Our target is the toxin CcdB from Leclercia: MQFCVYRNKGKNKAYPYLLEVQSPLADDYLGAKLVIPLAKSDFFSSKIPERMFPLVVINGQQYRLITADIVAAPNELFGDKVADLRHQSDLIKGAIDFMFYGF

Our starting binder is a nanobody: QVQLVESGGGLVQAGGSLRLSCAASGRTDSIKLMGWFRQAPGKEREFVAVVVVISGNTDYAHSVKGRFTISRDNAKNTVYLQMNSLKPEDTAVYYCAVFRKNPGGPFRFYWGQGTQVTVSS

Predicted complex (target, then binder):
């Protein structure tokens, strides 16, 4: 479901969660969905540009959206749903807009 | 795999200006962000300015906004930092930075060796 967070069943342990950003109208197309990976707050060893890497809270812990690594993830990589971030959809859309659109 | 070559650092009086440059070479095909970080003695490395390669959008640390300008030469994978109205608190090692990935790995920041900027009062 768009703007829901799932456990990442893939091999990349730097990215414990996947945030689904694909429109529901395109769900199940080619057996994959567009995601932004989430990384733990200690993924970065420095103060970073916050606009590019918005903070979200998953079960009381802070994670960063790795917006530049937006990818199509096979459905098999989606584990259990762990959060619903629809109330922060504007924050997520803002990072995507900043990444792709020059304003 | 990526090489970052910085230049333009030095000693300058407060109120002065410096222009830093950085050329990226080697594995540059996955670079999504280019920019500058800095580290003062005893402090954590901090973001100064970044440019998004695809959109050209820029972002700045609050402490430098209005004084520093980042720009990019798209044809040469080169990024510049124009630093105006310099203050002693801008004294730091300035690192060129790129946000990129190795195949199969996560995106991470990679830094050059750094260039010293010293602002005297």

The site is mostly target loops, around A14 and Y15, F43 to F53, and I66 to D69, together with a helix near the C terminus carrying F98, M99 and F100. The nanobody's CDR3 meets F43, F44 and their neighbors, its CDR2 meets the helix, and its framework runs alongside target S46 to P49. Numbering is sequential along each chain, with no antibody scheme. All the structures and binding outcomes here are computed, and none is measured. At each step we compare a variant with the working design, the best one so far.

We begin in CDR3, with F to L at position 99 and G to N at position 104. Looking at this pair, the predicted binding verdict is strongly unfavorable. Binder F99 sits among target F44, F53, I66 and A68, while G104 only grazes N12. The variant has no reliable modelled placement, so we cannot read its contacts. Leucine may fill that hydrophobic pocket poorly, but we cannot separate the two substitutions.

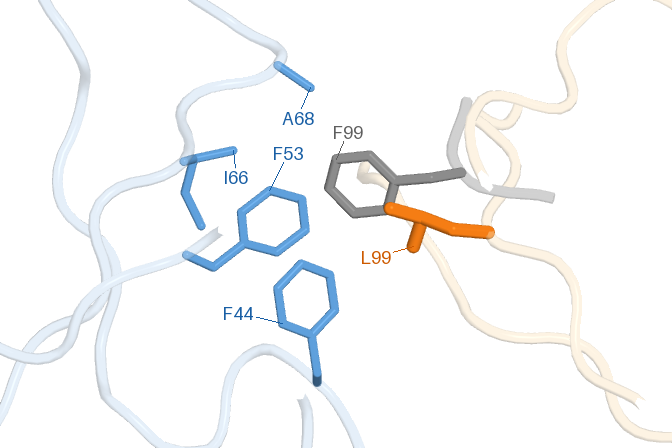
F to L at position 99 beside target F44, F53, I66 and A68, with the old side chain gray, the new one orange and the target's residues blue. Only one of the repeated predictions is pictured each time, with dashes for its possible hydrogen bonds; the text goes by what most predictions agree on, which may be fewer bonds.

Next comes P to V at position 106, in CDR3. In simulations of the complex, this variant is predicted to bind more favorably than the working design. Valine rests against target A14, Y15 and F43, just as proline does, so the contacts don't explain the gain. Perhaps it frees the backbone while keeping a small nonpolar side chain. We carry V106 forward.

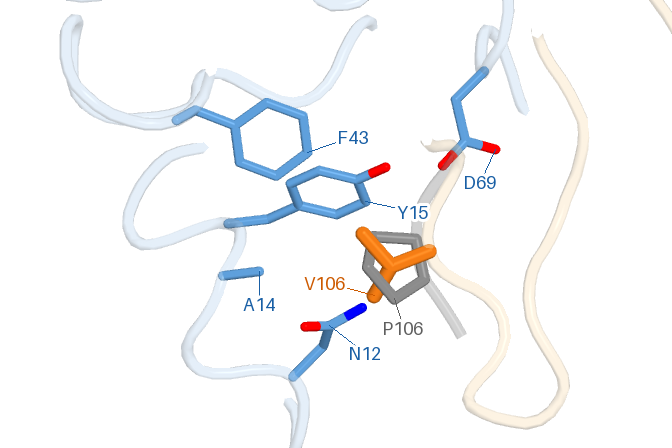
P to V at position 106, with target A14, Y15 and F43.

Now take S to N at position 55, in CDR2. This variant is predicted to bind about as well as the working design. Serine hydrogen-bonds to the backbone of target F98 and M99, and asparagine to that of F98 and Y101. Binder positions 54 and 55 both lose touch with F100. It looks like an even trade, and serine stays.

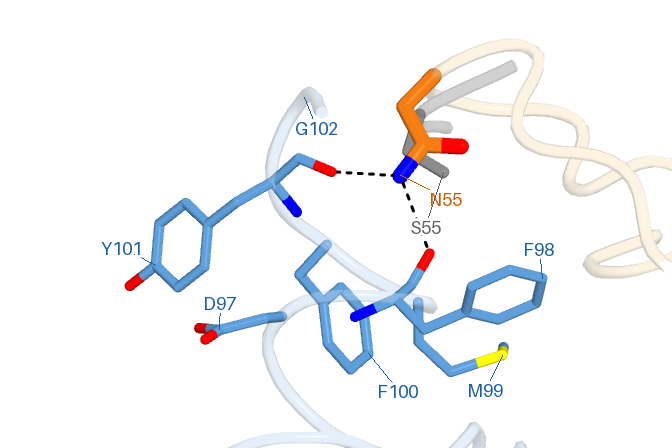
S to N at position 55, with target F98, M99, F100 and Y101.

For D to S at position 59, also in CDR2, the modelled interface binds far worse. The aspartate lies against target F98, and in the starting complex against R51. With serine, the binder's placement is too uncertain to interpret. Losing a negative charge near that arginine is one possible cause.

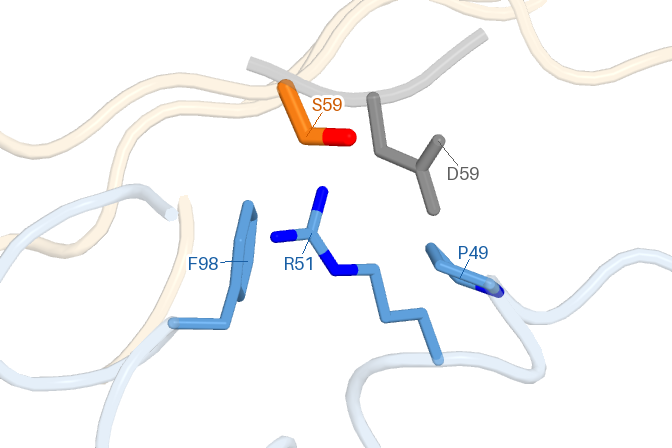
D to S at position 59, with target R51 and F98.

The next step combines L to V at position 33, in CDR1, with S to N at position 55. The computed verdict on binding is favorable. Leucine touches target M52 and F53, whereas the shorter valine touches M52 and M99. Binder N55 now hydrogen-bonds to the backbone of target F98, M99 and Y101, although contact with F100 again goes. Since N55 alone was neutral, the gain probably comes from the valine or from the pairing. We keep both.

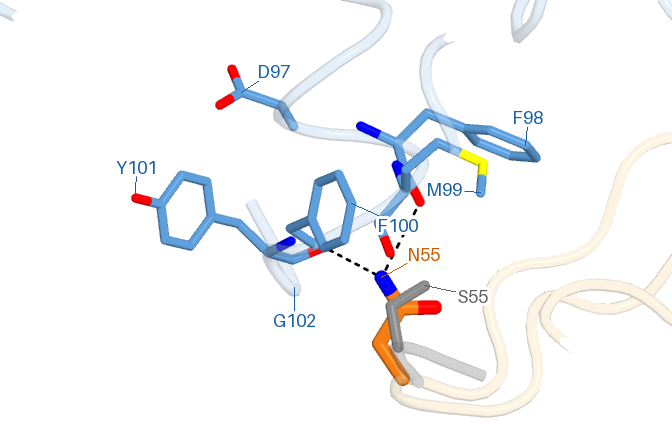
S to N at position 55, with the target stretch from D97 to G102.

Back in CDR3, we have F to M at position 107. This variant is expected to bind more favorably than the working design. Methionine retains the backbone hydrogen bond to target Y15 and the contact with D69, and also reaches I66. Binder K101 regains a salt bridge to D69 seen in the starting complex, while binder F109 leaves target I48. A flexible chain may fit here better than a ring, leaving room for the lysine. M107 joins the working design.

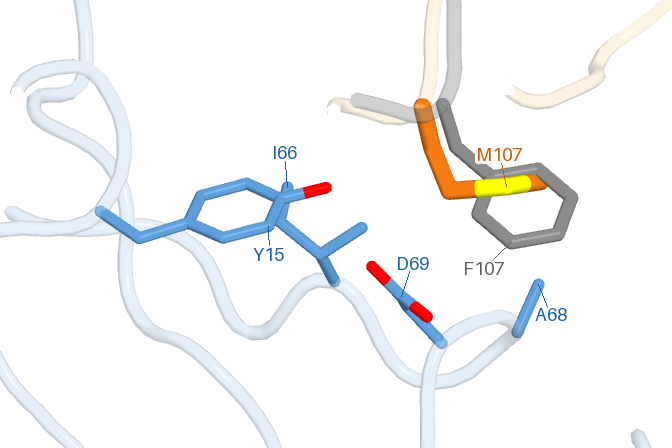
F to M at position 107, with target Y15, I66 and D69.

With G to R at position 104, the variant's predicted binding is essentially no different. Glycine and arginine alike only brush target N12, so the long charged side chain finds no real partner. We stay with glycine.

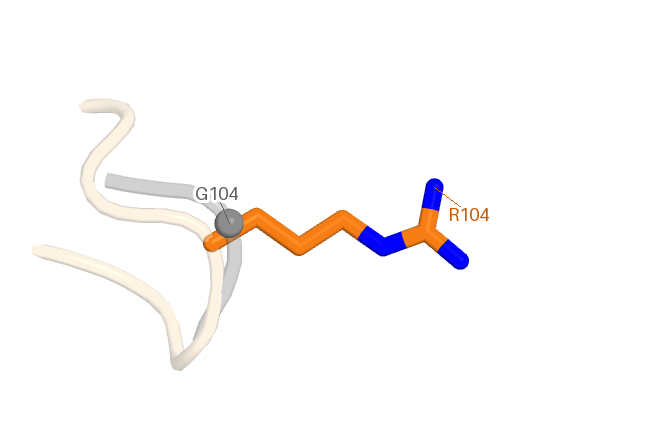
G to R at position 104, with no target residue close enough to be drawn.

For N to Y at position 55 together with F to Y at position 99, the interface is expected to bind far worse. Binder Y55 touches target F100 and hydrogen-bonds to its backbone, giving up the bonds to F98, M99 and Y101. Binder Y99 loses target I66, and binder K32 loses A68. Both regions are disturbed, and either could be responsible.

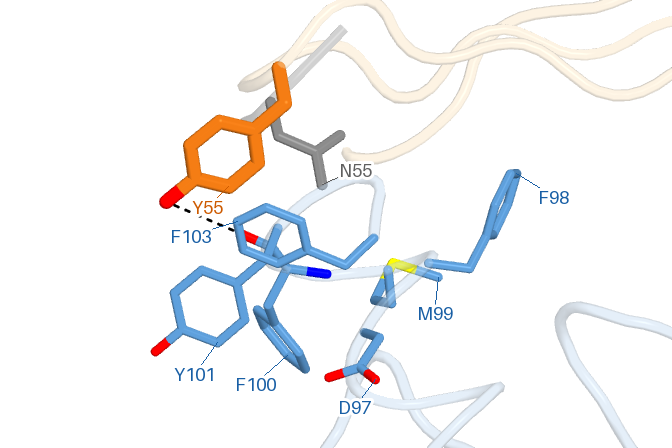
N to Y at position 55, with target F98, M99, F100 and Y101.

Consider D to Y at position 59 with G to T at position 104. Here the predicted verdict is strongly unfavorable. Tyrosine keeps target F98 but loses R51. Nearby, binder V50 loses target P49, and binder V52 and N55 lose their hold on F98. Threonine still only skims N12, so suspicion falls on position 59, though this step doesn't isolate it.

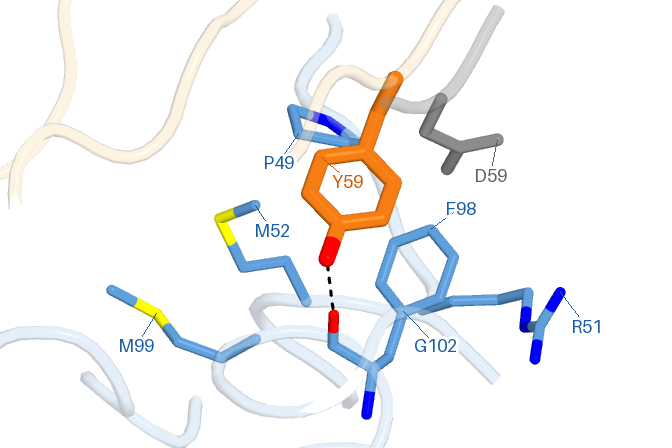
D to Y at position 59, with target P49, R51 and F98.

Then we have F to H at position 99 and K to Y at position 101, both in CDR3. In simulation, this variant is predicted to bind far less favorably than the working design. Histidine gives up the hydrophobic pocket for a hydrogen bond to target D69. Tyrosine cannot replace the lysine's salt bridge and scarcely reaches target V71. Binder M107 picks up F44 and F53, but that apparently fails to offset the combined losses.

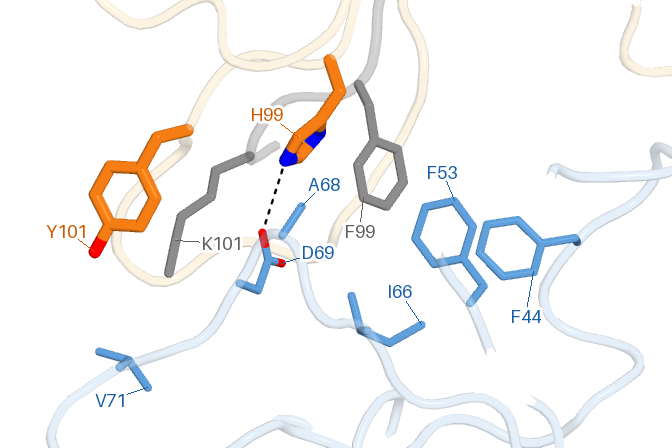
F to H at position 99 and K to Y at position 101, with target F44, F53, D69 and V71.

The variant with D to F at position 59 is predicted to be a much weaker binder. The ring touches target M52 and F98 but not R51, and binder V50 and V52 again lose P49 and F98. Small and large replacements have now both fared badly, which suggests that the charge matters, even though we see no salt bridge to R51.

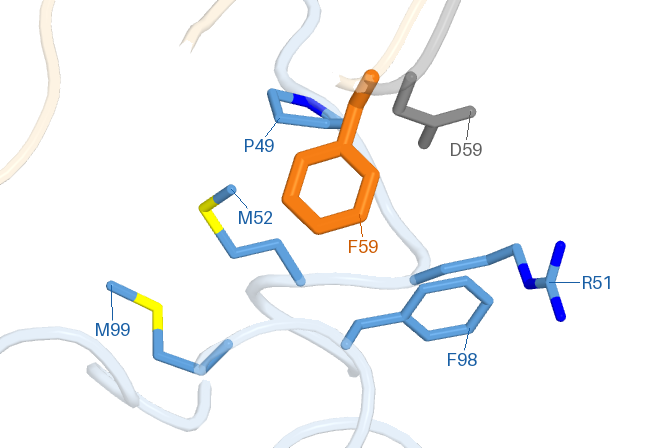
D to F at position 59, with target R51, M52 and F98.

For M to H at position 107, the computed interface binds worse. Histidine keeps the backbone bond to target Y15 and adds a hydrogen bond to D69. But it loses I66, and binder K101 loses its salt bridge. Like phenylalanine before it, this ring may keep the lysine from D69, so methionine stays.

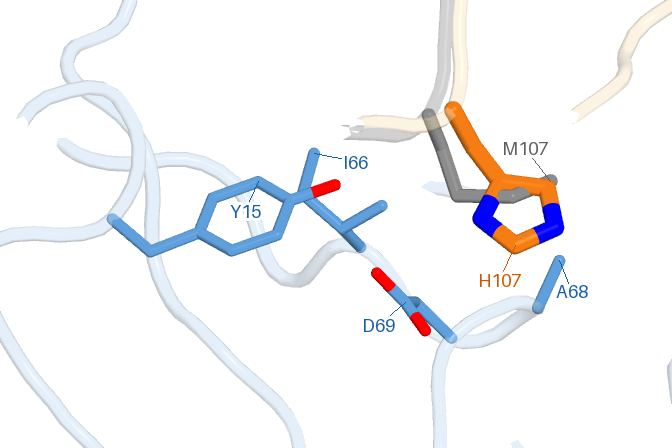
M to H at position 107, with target Y15, I66 and D69.

Looking at V to F at position 52, in CDR2, the modelled verdict is strongly unfavorable. Valine sits against target F98 and M99, and phenylalanine adds M52. However, binder N55 loses its bonds to target F98 and Y101 and gains one to F100, while binder N57 loses packing against F98. The extra bulk seems to push the loop out of register.

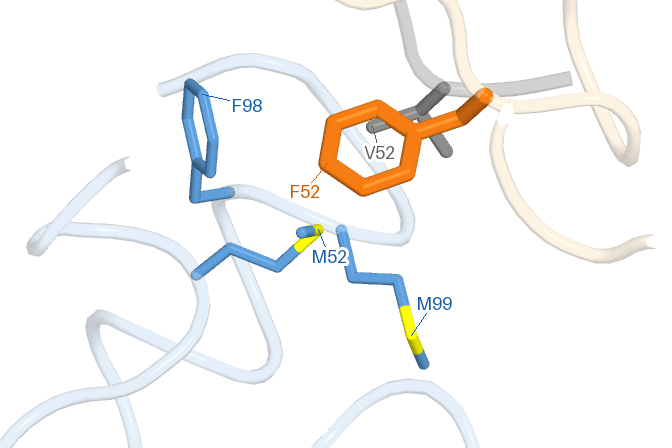
V to F at position 52, with target M52, F98 and M99.

Staying in CDR2, take I to R at position 54 and N to M at position 57. This variant is predicted to bind less favorably than the working design. Isoleucine has only a glancing contact with target M99, and arginine finds no lasting partner. Methionine still touches target F98, but its side chain cannot mimic the amide, and the hydrogen bond to that backbone disappears. Binder N55 also loses target Y101. Those lost bonds are a plausible cause, though the arginine may contribute.

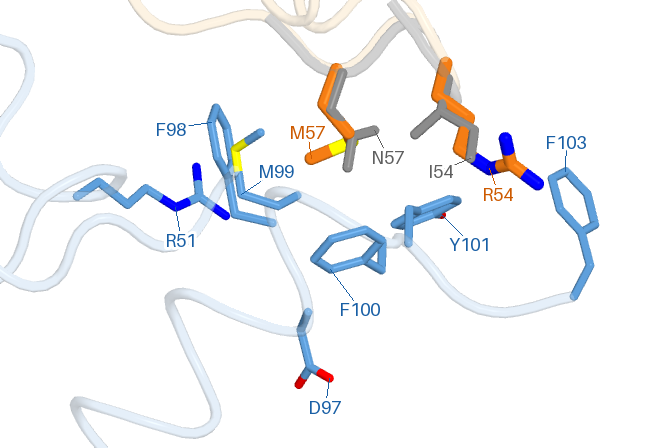
I to R at position 54 and N to M at position 57, with target F98, M99 and Y101.

Here is F to Y at position 99 on its own. This variant is a weaker binder by prediction. Tyrosine keeps target F53 and A68 but loses F44 and I66, presumably because its hydroxyl is ill suited to a nonpolar pocket. The penalty is smaller than when it came with binder Y55, suggesting that both substitutions hurt in that pair.

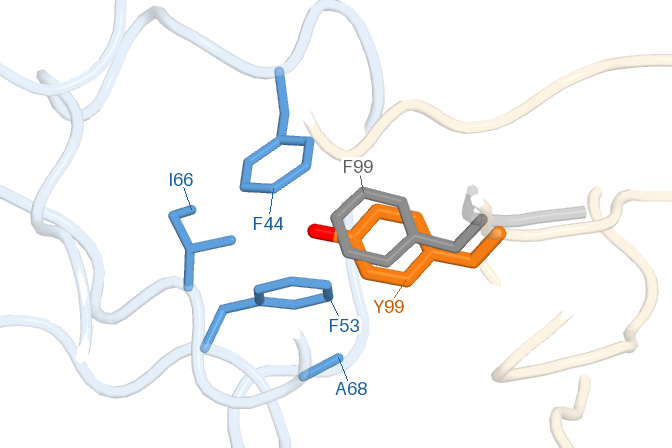
F to Y at position 99, with target F44, F53, I66 and A68.

For N to Y at position 57 with V to T at position 106, the predicted interface binds far worse. Tyrosine touches target F98 and G102, but the hydrogen bond to F98 goes, as does the one from binder N55 to target Y101. Threonine trades contact with target A14 for a hydrogen bond to N12. The CDR2 losses echo those with methionine at 57, but we cannot apportion the damage.

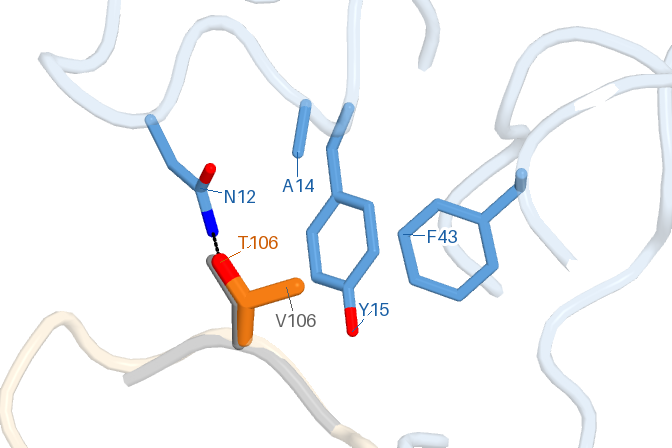
V to T at position 106, with target N12, A14, Y15 and F43.

With V to W at position 50, in CDR2, the computed verdict is strongly unfavorable. Valine touches target P49 and M52, and tryptophan adds I48 and F53. Yet the binder's framework pays: E44 loses target K47, and R45 loses both S46 and its backbone hydrogen bond with K47. The large ring probably wedges that edge apart.

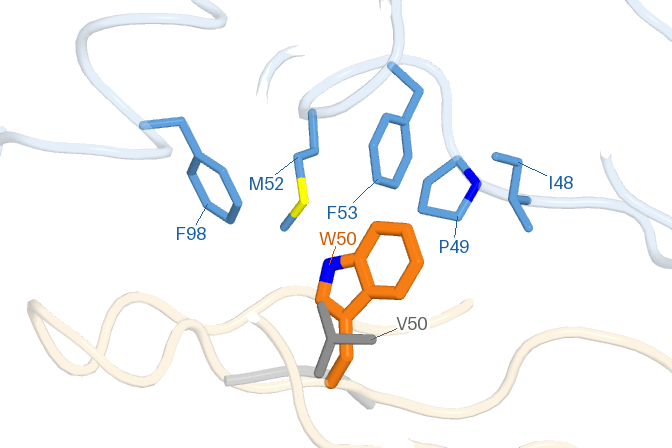
V to W at position 50, with target I48, P49, M52 and F53.

The best design overall therefore carries V33, N55, V106 and M107. It has a confidently modelled interface and is predicted to bind far better than the start: QVQLVESGGGLVQAGGSLRLSCAASGRTDSIKVMGWFRQAPGKEREFVAVVVVINGNTDYAHSVKGRFTISRDNAKNTVYLQMNSLKPEDTAVYYCAVFRKNPGGVMRFYWGQGTQVTVSS

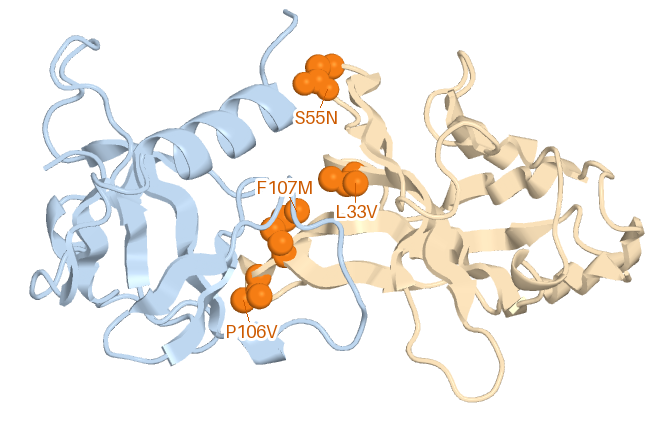
The whole final complex, target pale blue and binder pale orange, with side chains that differ from the start as orange spheres.

So what does this target want? In CDR3, the predictions favor phenylalanine at binder position 99, in the pocket of target F44, F53, I66 and A68. They favor a small nonpolar valine at 106, and a flexible methionine at 107 that reaches I66 while lysine at 101 pairs with target D69. Binder position 104 contributes little direct contact.

Elsewhere on the binder, they favor compact valines at 33, 50 and 52, asparagines at 55 and 57 to hydrogen-bond with the target backbone around F98, and aspartate at 59 near target R51. Framework R45 and F47 should keep their backbone pairing with target K47.

The predictions argue against polar groups at binder position 99, rings at 107, removing the acid at 59, and bulky aromatics in CDR2, where a larger side chain can gain contacts of its own while costing its neighbors theirs.